Interviewer: The target is structural cement protein Gp24 from Oceaniglobus: MAVQSTYAETMPVALNGMIANTEPNVLISREVQTAAIGFGKVVKQGTADKQVQAATAANDVVRGITVRDQSATGDEFAVADSALVMTKGVIWVTAFDTVVAGAPVYMRVAGGAGKFTDTTTDNLAIPGAIFETSGAADELVAIRLG

The starting antibody Fv, numbered sequentially along each chain, is: VH: QVQLQESGPGLVAPSQSLSITCTVSGFSITQHDFNWVRQPPGKGLEWLGMISVKGDTFYNSALKSRLSISKDNSKSQVFLKMNSLHTDDTARYYCARELPTGGFYWGQGTTVTVSS VL: DIVLTQSPASLSASVGETVTITCRASGNIDGYVAWYQQKQGKSPQLLVYYASDLADGVPSRFSGSGSGTQYSLKINSLQPDDFGSYYCQHDFSLPYTFGGGTKLEIK

Backbone model:
């Protein structure tokens, strides 16, 4: 009789910008404008219909979050490259501070910019998004878009 | 008319504790992160730590074991405590709020001298 | 922790000259760099945020630039009021850190 004494054989390695599950999602392709954009970053509409830029201000109009599409050490989409942008689905991102599952999602635009929080003031709201998981500062957490 | 006013003890003996109060007016402290920074005489700026809106605290790695940041929303005050003072802790201590664009909005600072 | 290495530590220059101060980060900070000017006995004042955006009221002879780990502050056509200390700071990740400072003195 073989006894399976496996602990978690390997925990899935979550990385910033990874799609968190196999549920249906919506990904769009957009050209990176002005500056390179890392994975798991909020983007805003660029000056042309098929372009995006990193969101950097609390009043930016959110287009989605960049998706990690390869396991490269570069960790970003270069200017003029085609970025994958999630508009609907569940994605791993980095928390700025303590976040609670079910809370609405905001992105820091100053001080830890690009990380995510559930506090409203001076931060960019991600419309319709909620935290799927809770987490402490600098932990990976899943958020549900759209 | 946003104001950050630091007040502290001025002179403290080595091995004792330092307590500094930042009194805030012109906006709600419940909605912003607050930072502490010090500057020894003739030297550069050193970030000490911050307290988030959620009350999470973050500290300078080298000083973490001696620092404590807290706040009292009902008094509109943010506090810095530093234990086990050394003469090297002589500095001007600032509280600061991060601006929505990035960068700090600074108080005037308060000077603390640690001497035996 | 991300360390900011600022150079030079001190600099002498004449009115009308152009100077450049550099700030090198020990890791990528994605442009999340602020620059401050500090006059003796005063609090630091913000000059530049997000690597290149000028704070309100800052003269256009100040400019910031850089990306990744390399950043600079350029002061064209120095004025007497520009002498003082300059600091870079990142707020990309906690803990935040400052550069060691640059003292700009009249020659």
């Amino acid at each position: 009789m073989a006894v399976q004494s496996t602990y978690a054989e390997t925990m899935p390695v979550a990385l910033n910008g990874m799609i968190a599950n196999t549920e249906p999602n919506v990904l769009i392709s957009r050209e990176v404008q002005t500056a390179a954009i890392g994975f798991g970053k909020v983007v805003k509409q660029g000056t042309a219909d098929k372009q995006v830029q990193a969101a950097t201000a609390a009043n930016d109009v959110v287009r989605g979050i960049t998706v990690r599409d390869q396991s490269a050490t570069g960790d970003e989409f270069a200017v003029a490259d085609s970025a994958l942008v999630m508009t609907k689905g569940v994605i791993w991102v980095t928390a700025f501070d303590t976040v609670v599952a079910g809370a609405p999602v905001y992105m820091r635009v100053a001080g830890g910019a690009g990380k995510f929080t559930d506090t409203t003031t001076d931060n960019l709201a991600i419309p319709g998004a909620i935290f799927e998981t809770s987490g402490a500062a600098d932990e990976l957490v899943a958020i549900r878009l759209g | 008319q946003v104001q950050l006013q630091e007040s502290g003890p001025g002179l403290v003996a080595p091995s004792q504790s330092l307590s500094i109060t930042c009194t805030v007016s012109g906006f709600s402290i419940t909605q912003h992160d607050f930072n502490w920074v010090r500057q020894p005489p003739g030297k550069g700026l050193e970030w000490l730590g911050m307290i988030s809106v959620k009350g999470d605290t973050f500290y300078n790695s080298a000083l973490k074991s001696r620092l404590s940041i807290s706040k009292d929303n009902s008094k509109s005050q943010v506090f810095l405590k530093m234990n086990s003072l050394h003469t090297d802790d002589t500095a001007r201590y600032y509280c600061a709020r991060e601006l929505p664009t990035g960068g700090f909005y600074w108080g005037q600072g308060t000077t603390v001298t640690v001497s035996s | 922790d991300i360390v900011l290495t600022q150079s030079p530590a001190s600099l002498s220059a004449s009115v009308g000259e152009t100077v450049t101060i550099t700030c090198r980060a020990s890791g990528n900070i994605d442009g999340y760099v602020a620059w401050y000017q500090q006059k003796q006995g005063k609090s630091p004042q913000l000059l530049v945020y997000y690597a290149s955006d000028l704070a309100d009221g800052v003269p256009s002879r100040f400019s910031g630039s850089g990306s990744g780990t390399q950043y600079s502050l350029k002061i064209n056509s120095l004025q007497p009021d520009d002498f003082g200390s300059y600091y870079c700071q990142h707020d990309f990740s906690l803990p935040y850190t400052f550069g060691g400072g640059t003292k700009l003195e009249i020659k």

Designer: All structures and binding effects here are model predictions, so experiments might show something different.

Interviewer: What do HC p.Leu99Thr and LC p.Ser93Asp do?

Designer: The predicted effect is positive, and this design becomes the parent. In CDR-L3, Ser93 only grazes target Lys115, whereas Asp93 forms a salt bridge with it. HC residue 99 brushes target Ala110 either way. The new charge pair is the likelier cause, though the mutations come together.

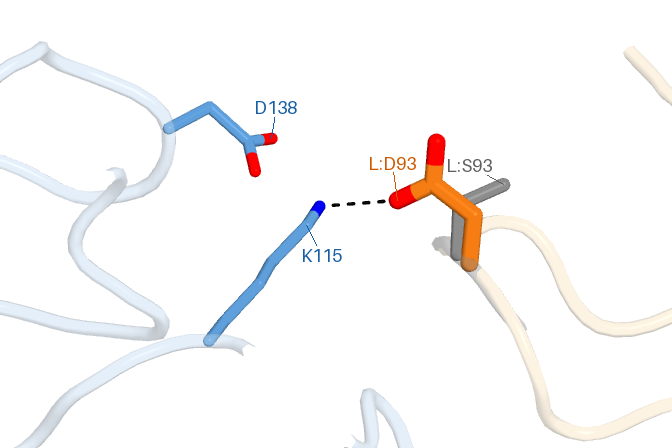
LC p.Ser93Asp near target Lys115 and Asp138, with the old side chain gray, the new one orange and target residues blue. These views use one predicted model apiece and draw its polar contacts as dashes; the text follows the consensus of the predictions, so the two can differ.

Interviewer: What about HC p.Pro100Glu with LC p.Asp30Glu and p.Tyr32Asn?

Designer: Their predicted effect is positive, so all three carry forward. LC Asp30 has no stable contact, but the longer Glu30 reaches target Lys41 for a salt bridge. However, HC Glu100 keeps proline's packing on target Asp122 while bringing like charges together. LC Asn32 gives up tyrosine's packing on target Ala113, and LC Leu94 loosens from target Phe96. These mixed changes don't fully explain the gain.

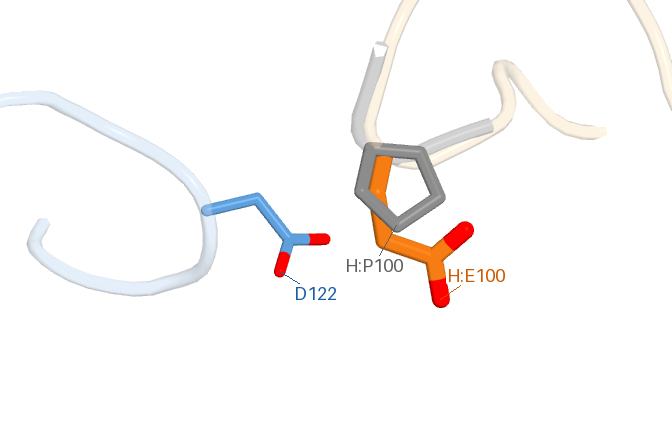
HC p.Pro100Glu beside target Asp122.

Interviewer: And HC p.Asp33Arg and p.Gly102Leu, plus LC p.Phe92Asp and p.Asp93Glu?

Designer: The predicted effect is strongly negative, and the parent stays. No reliable binding pose emerges. In the parent, Asp33 of CDR-H1 pairs with target Arg108, so arginine would plausibly turn attraction into repulsion. The other mutations could contribute too.

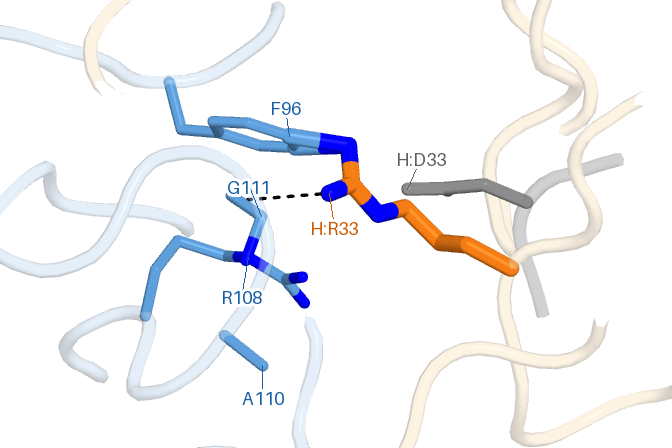
HC p.Asp33Arg with target Phe96, Arg108, Ala110 and Gly111.

Interviewer: How do LC p.Asp53Asn, p.Phe92Leu and p.Tyr96Phe fare?

Designer: They are predicted to be neutral, so none is kept. LC residue 53 makes no lasting contact in either form. Where the old residues only skim the target, LC Leu92 makes a backbone hydrogen bond with target Gly112 and LC Phe96 packs against target Gly111. HC Gln31 loses its hydrogen bond to target Thr121, perhaps offsetting those gains.

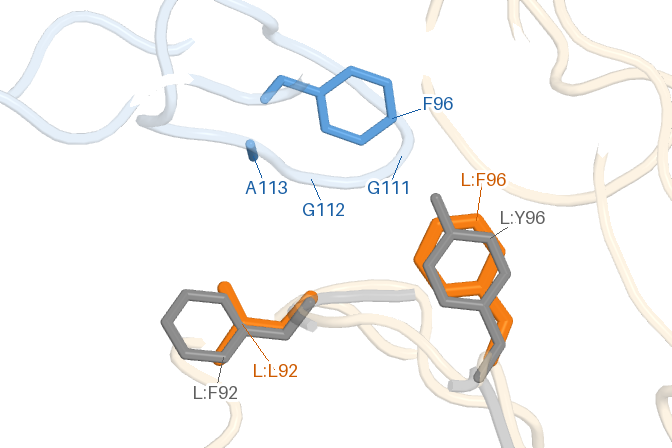
LC p.Tyr96Phe and p.Phe92Leu with target Phe96, Gly111, Gly112 and Ala113.

Interviewer: Suppose we take HC p.Gln31Leu and p.Val53Leu with LC p.Asp93Leu and p.Leu94Ile?

Designer: That has a large negative predicted effect and is dropped. The HC leucines preserve packing on target Thr121 and Thr119, but Leu31 cannot make glutamine's hydrogen bond. LC Leu93 forfeits the salt bridge to target Lys115, and the faint contact of LC residue 94 moves from target Phe96 to Asp138. HC Lys54 also stops packing on target Thr119. Hydrophobic contact seems a poor substitute for these polar pairings.

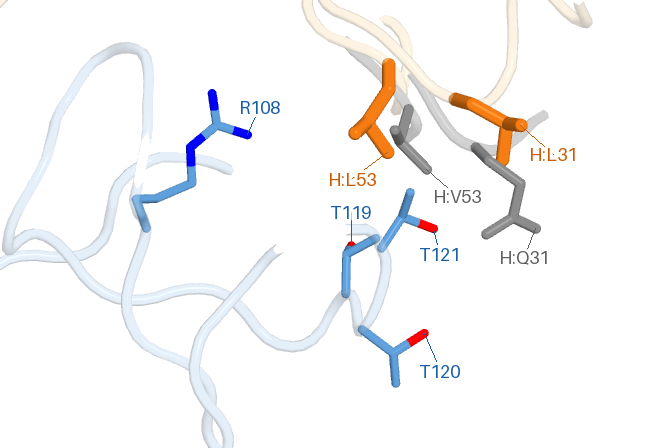
HC p.Gln31Leu and p.Val53Leu with target Arg108, Thr119, Thr120 and Thr121.

Interviewer: What happens with HC p.His32Tyr, p.Lys54Tyr and p.Asp56Glu, alongside LC p.Phe92Gln?

Designer: The predicted effect is sharply negative, so the parent stands. The complex cannot be placed with confidence. In the parent's CDR-H2, Lys54 pairs with target Asp118 and hydrogen bonds to the backbone of target Thr98, while Asp56 bonds to that threonine's backbone and side chain. Tyrosine removes the charge and glutamate changes the reach, which may undo this network.

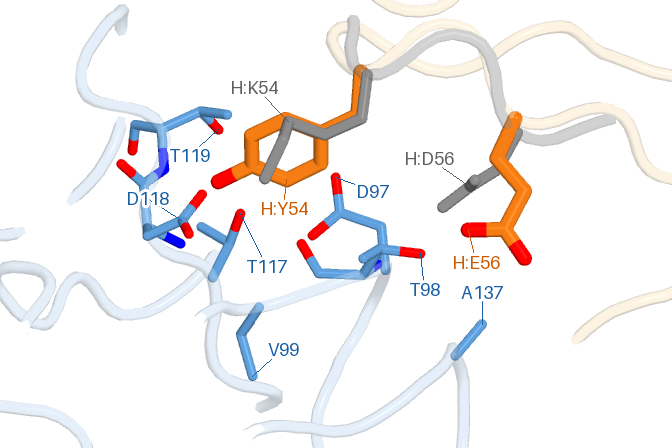
HC p.Lys54Tyr and p.Asp56Glu laid onto the parent's pose, near target Asp97, Thr98, Asp118 and Thr119.

Interviewer: Take HC p.Gln31Leu, p.Lys54Asn and p.Glu100Arg with LC p.Glu30Lys.

Designer: The prediction is strongly negative, and they are discarded. HC Arg100 might seem a natural partner for target Asp122, but there is no trustworthy pose to judge it by. HC Asn54 lacks the charge that pairs with target Asp118, HC Leu31 cannot hydrogen bond to target Thr121, and LC Lys30 would face target Lys41. Any of these could hide a benefit.

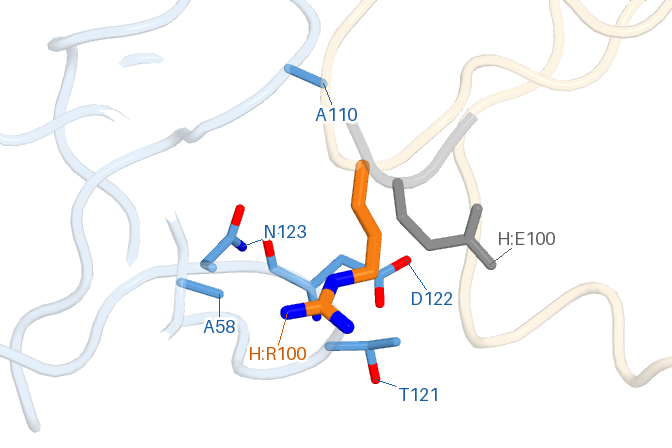
HC p.Glu100Arg laid onto the parent's pose, near target Thr121, Asp122 and Asn123.

Interviewer: How about HC p.Asp56Ile and p.Thr99Ser with LC p.Glu30Arg and p.Tyr96Val?

Designer: A large negative effect is predicted, leaving the parent in place. The pose is too uncertain to read new contacts. Isoleucine cannot reproduce the side-chain hydrogen bonding of HC Asp56 to target Thr98, and LC Arg30 would put positive charge near target Lys41. Both are plausible culprits, but neither is isolated.

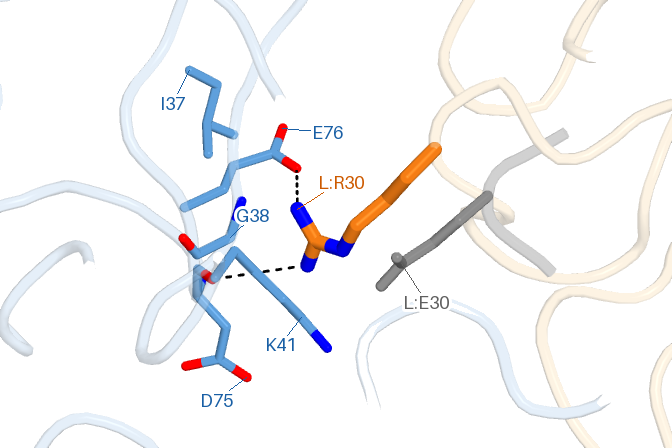
LC p.Glu30Arg with target Lys41, Asp75 and Glu76.

Interviewer: What comes of HC p.Ile29Leu and p.Glu98Asn?

Designer: The predicted effect is about neutral, and we keep the parent. HC residue 29 has no regular target contact in either form. In CDR-H3, Glu98 packs on target Ala110 and Gly111 and hydrogen bonds to the latter's backbone, while the shorter Asn98 only brushes them. HC Gln31 also loses its bond to target Thr121. The contacts don't explain why this costs so little.

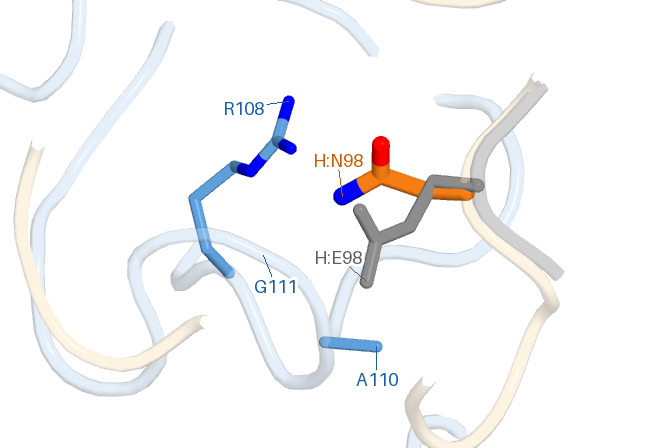
HC p.Glu98Asn with target Arg108, Ala110 and Gly111.

Interviewer: And HC p.Ile29Leu, p.Phe34Val and p.Val53Ala together with LC p.Tyr96Phe?

Designer: Here the predicted effect is positive, giving a new parent. LC Phe96 packs on target Gly111, which tyrosine only skims. HC residues 29 and 34 make no stable target contact, and Ala53 eases away from target Thr119. Elsewhere, HC Gln31 gains hydrogen bonds to target Thr120 and the Thr121 backbone, and HC Arg97 pairs with target Asp122, although LC Asp91 loses a bond to the target Gly111 backbone. The smaller HC side chains may let the loops settle differently. HC Leu29 and LC Phe96 have each appeared in a neutral design, so neither can claim the gain alone.

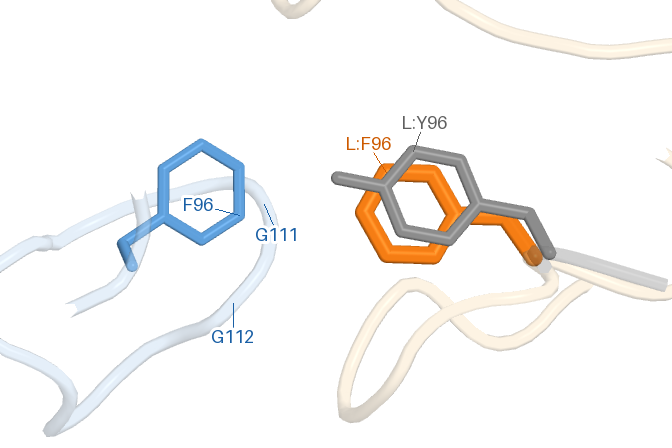
LC p.Tyr96Phe with target Phe96, Gly111 and Gly112.

Interviewer: What do HC p.Asp33Arg, LC p.Asn32Val and LC p.Leu94Ile give?

Designer: A strongly negative predicted effect, so none carries forward. No dependable pose is found. The two LC positions touch the target only lightly in the parent, whereas HC Asp33 packs on target Phe96 and pairs with Arg108. Both designs with HC Arg33 lose their pose, which points to charge repulsion without proving it.

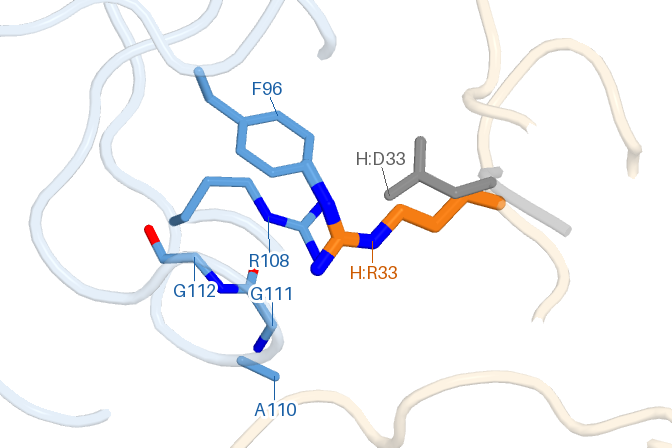
HC p.Asp33Arg with target Phe96, Arg108, Ala110, Gly111 and Gly112.

Interviewer: What about LC p.Tyr50Arg and p.Phe96Tyr?

Designer: Their predicted effect is negative, and the parent is retained. In CDR-L2, Tyr50 rests on target Thr56, which arginine hardly reaches. LC Tyr96 loosens the packing on target Gly111. LC Asp91 regains its bond to that glycine's backbone, but HC Gln31 loses its bonds to target Thr120 and Thr121. Poorer packing may matter at either mutated site.

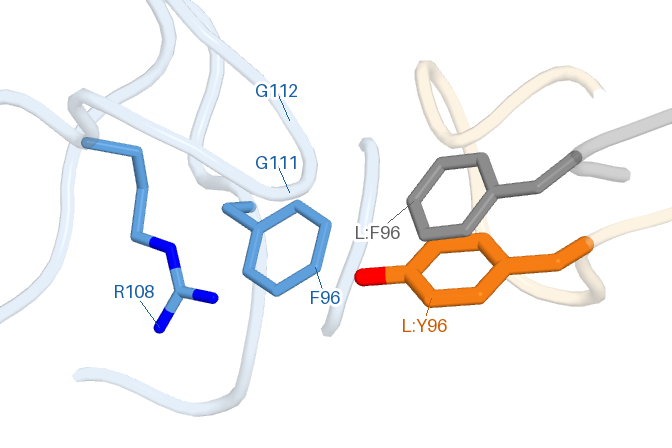
LC p.Phe96Tyr with target Phe96, Arg108, Gly111 and Gly112.

Interviewer: And LC p.Glu30Val with p.Phe96Trp?

Designer: The predicted effect is essentially nil, so the parent remains. LC Val30 abandons the salt bridge to target Lys41. The larger LC Trp96 packs on target Phe96 as well as Gly111, and LC Asp91 recovers its bond to the Gly111 backbone. Either these changes cancel, or the bridge contributes little.

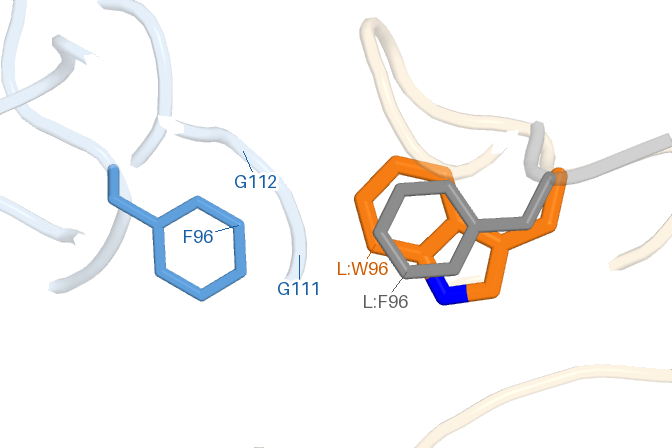
LC p.Phe96Trp with target Phe96, Gly111 and Gly112.

Interviewer: How do HC p.Lys54Tyr, p.Asp56Ser and p.Glu98Leu do?

Designer: The predicted effect is heavily negative, and they are set aside. The antibody shifts on the target. HC Tyr54 packs on target Thr119 and hydrogen bonds to Thr120 and Thr121, while HC Gln31 loses its bonds there. The salt bridge to target Asp118 and the bonds to Thr98 disappear, HC Ser56 finds no partner, and HC Leu98 only grazes target Ala110 and Gly111. The new contacts apparently cannot replace the CDR-H2 network.

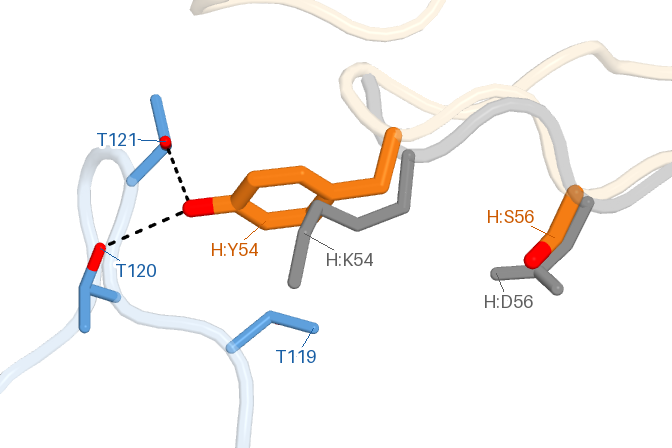
HC p.Lys54Tyr and p.Asp56Ser near target Thr119, Thr120 and Thr121, with the parent laid onto the new pose.

Interviewer: Which design is best overall?

Designer: The parent formed by adding HC p.Ile29Leu, p.Phe34Val, p.Val53Ala and LC p.Tyr96Phe to the mutations of the first two designs. Its predicted binding is far better than the start's, with a confidently modelled interface: VH: QVQLQESGPGLVAPSQSLSITCTVSGFSLTQHDVNWVRQPPGKGLEWLGMISAKGDTFYNSALKSRLSISKDNSKSQVFLKMNSLHTDDTARYYCARETETGGFYWGQGTTVTVSS VL: DIVLTQSPASLSASVGETVTITCRASGNIEGNVAWYQQKQGKSPQLLVYYASDLADGVPSRFSGSGSGTQYSLKINSLQPDDFGSYYCQHDFDLPFTFGGGTKLEIK

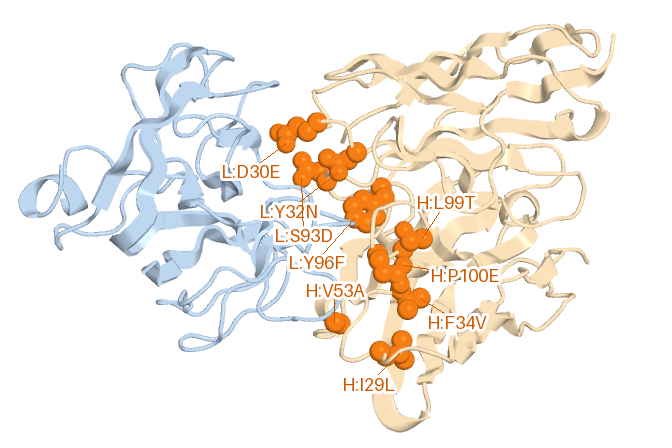
The whole final complex, with the target pale blue, the binder pale orange and side chains that differ from the start as orange spheres.

Interviewer: So what does this target want from a binder?

Designer: The predictions favor matched charges and hydrogen bonds, though no mutation appears alone. The strongest case is for HC Asp33 opposite target Arg108, HC Lys54 opposite target Asp118, and HC Asp56 at target Thr98. Every design altering one of these fares far worse.

They also favor an acidic LC residue 93 for target Lys115, HC Gln31 for target Thr120 and Thr121, and HC Arg97 for target Asp122. LC Glu30 suits target Lys41 but looks more dispensable. For packing, they favor phenylalanine or tryptophan at LC 96 against target Gly111, and LC Tyr50 on target Thr56. Avoid positive charges facing target Arg108 or Lys41, and avoid trading the CDR-H2 polar contacts for bulk.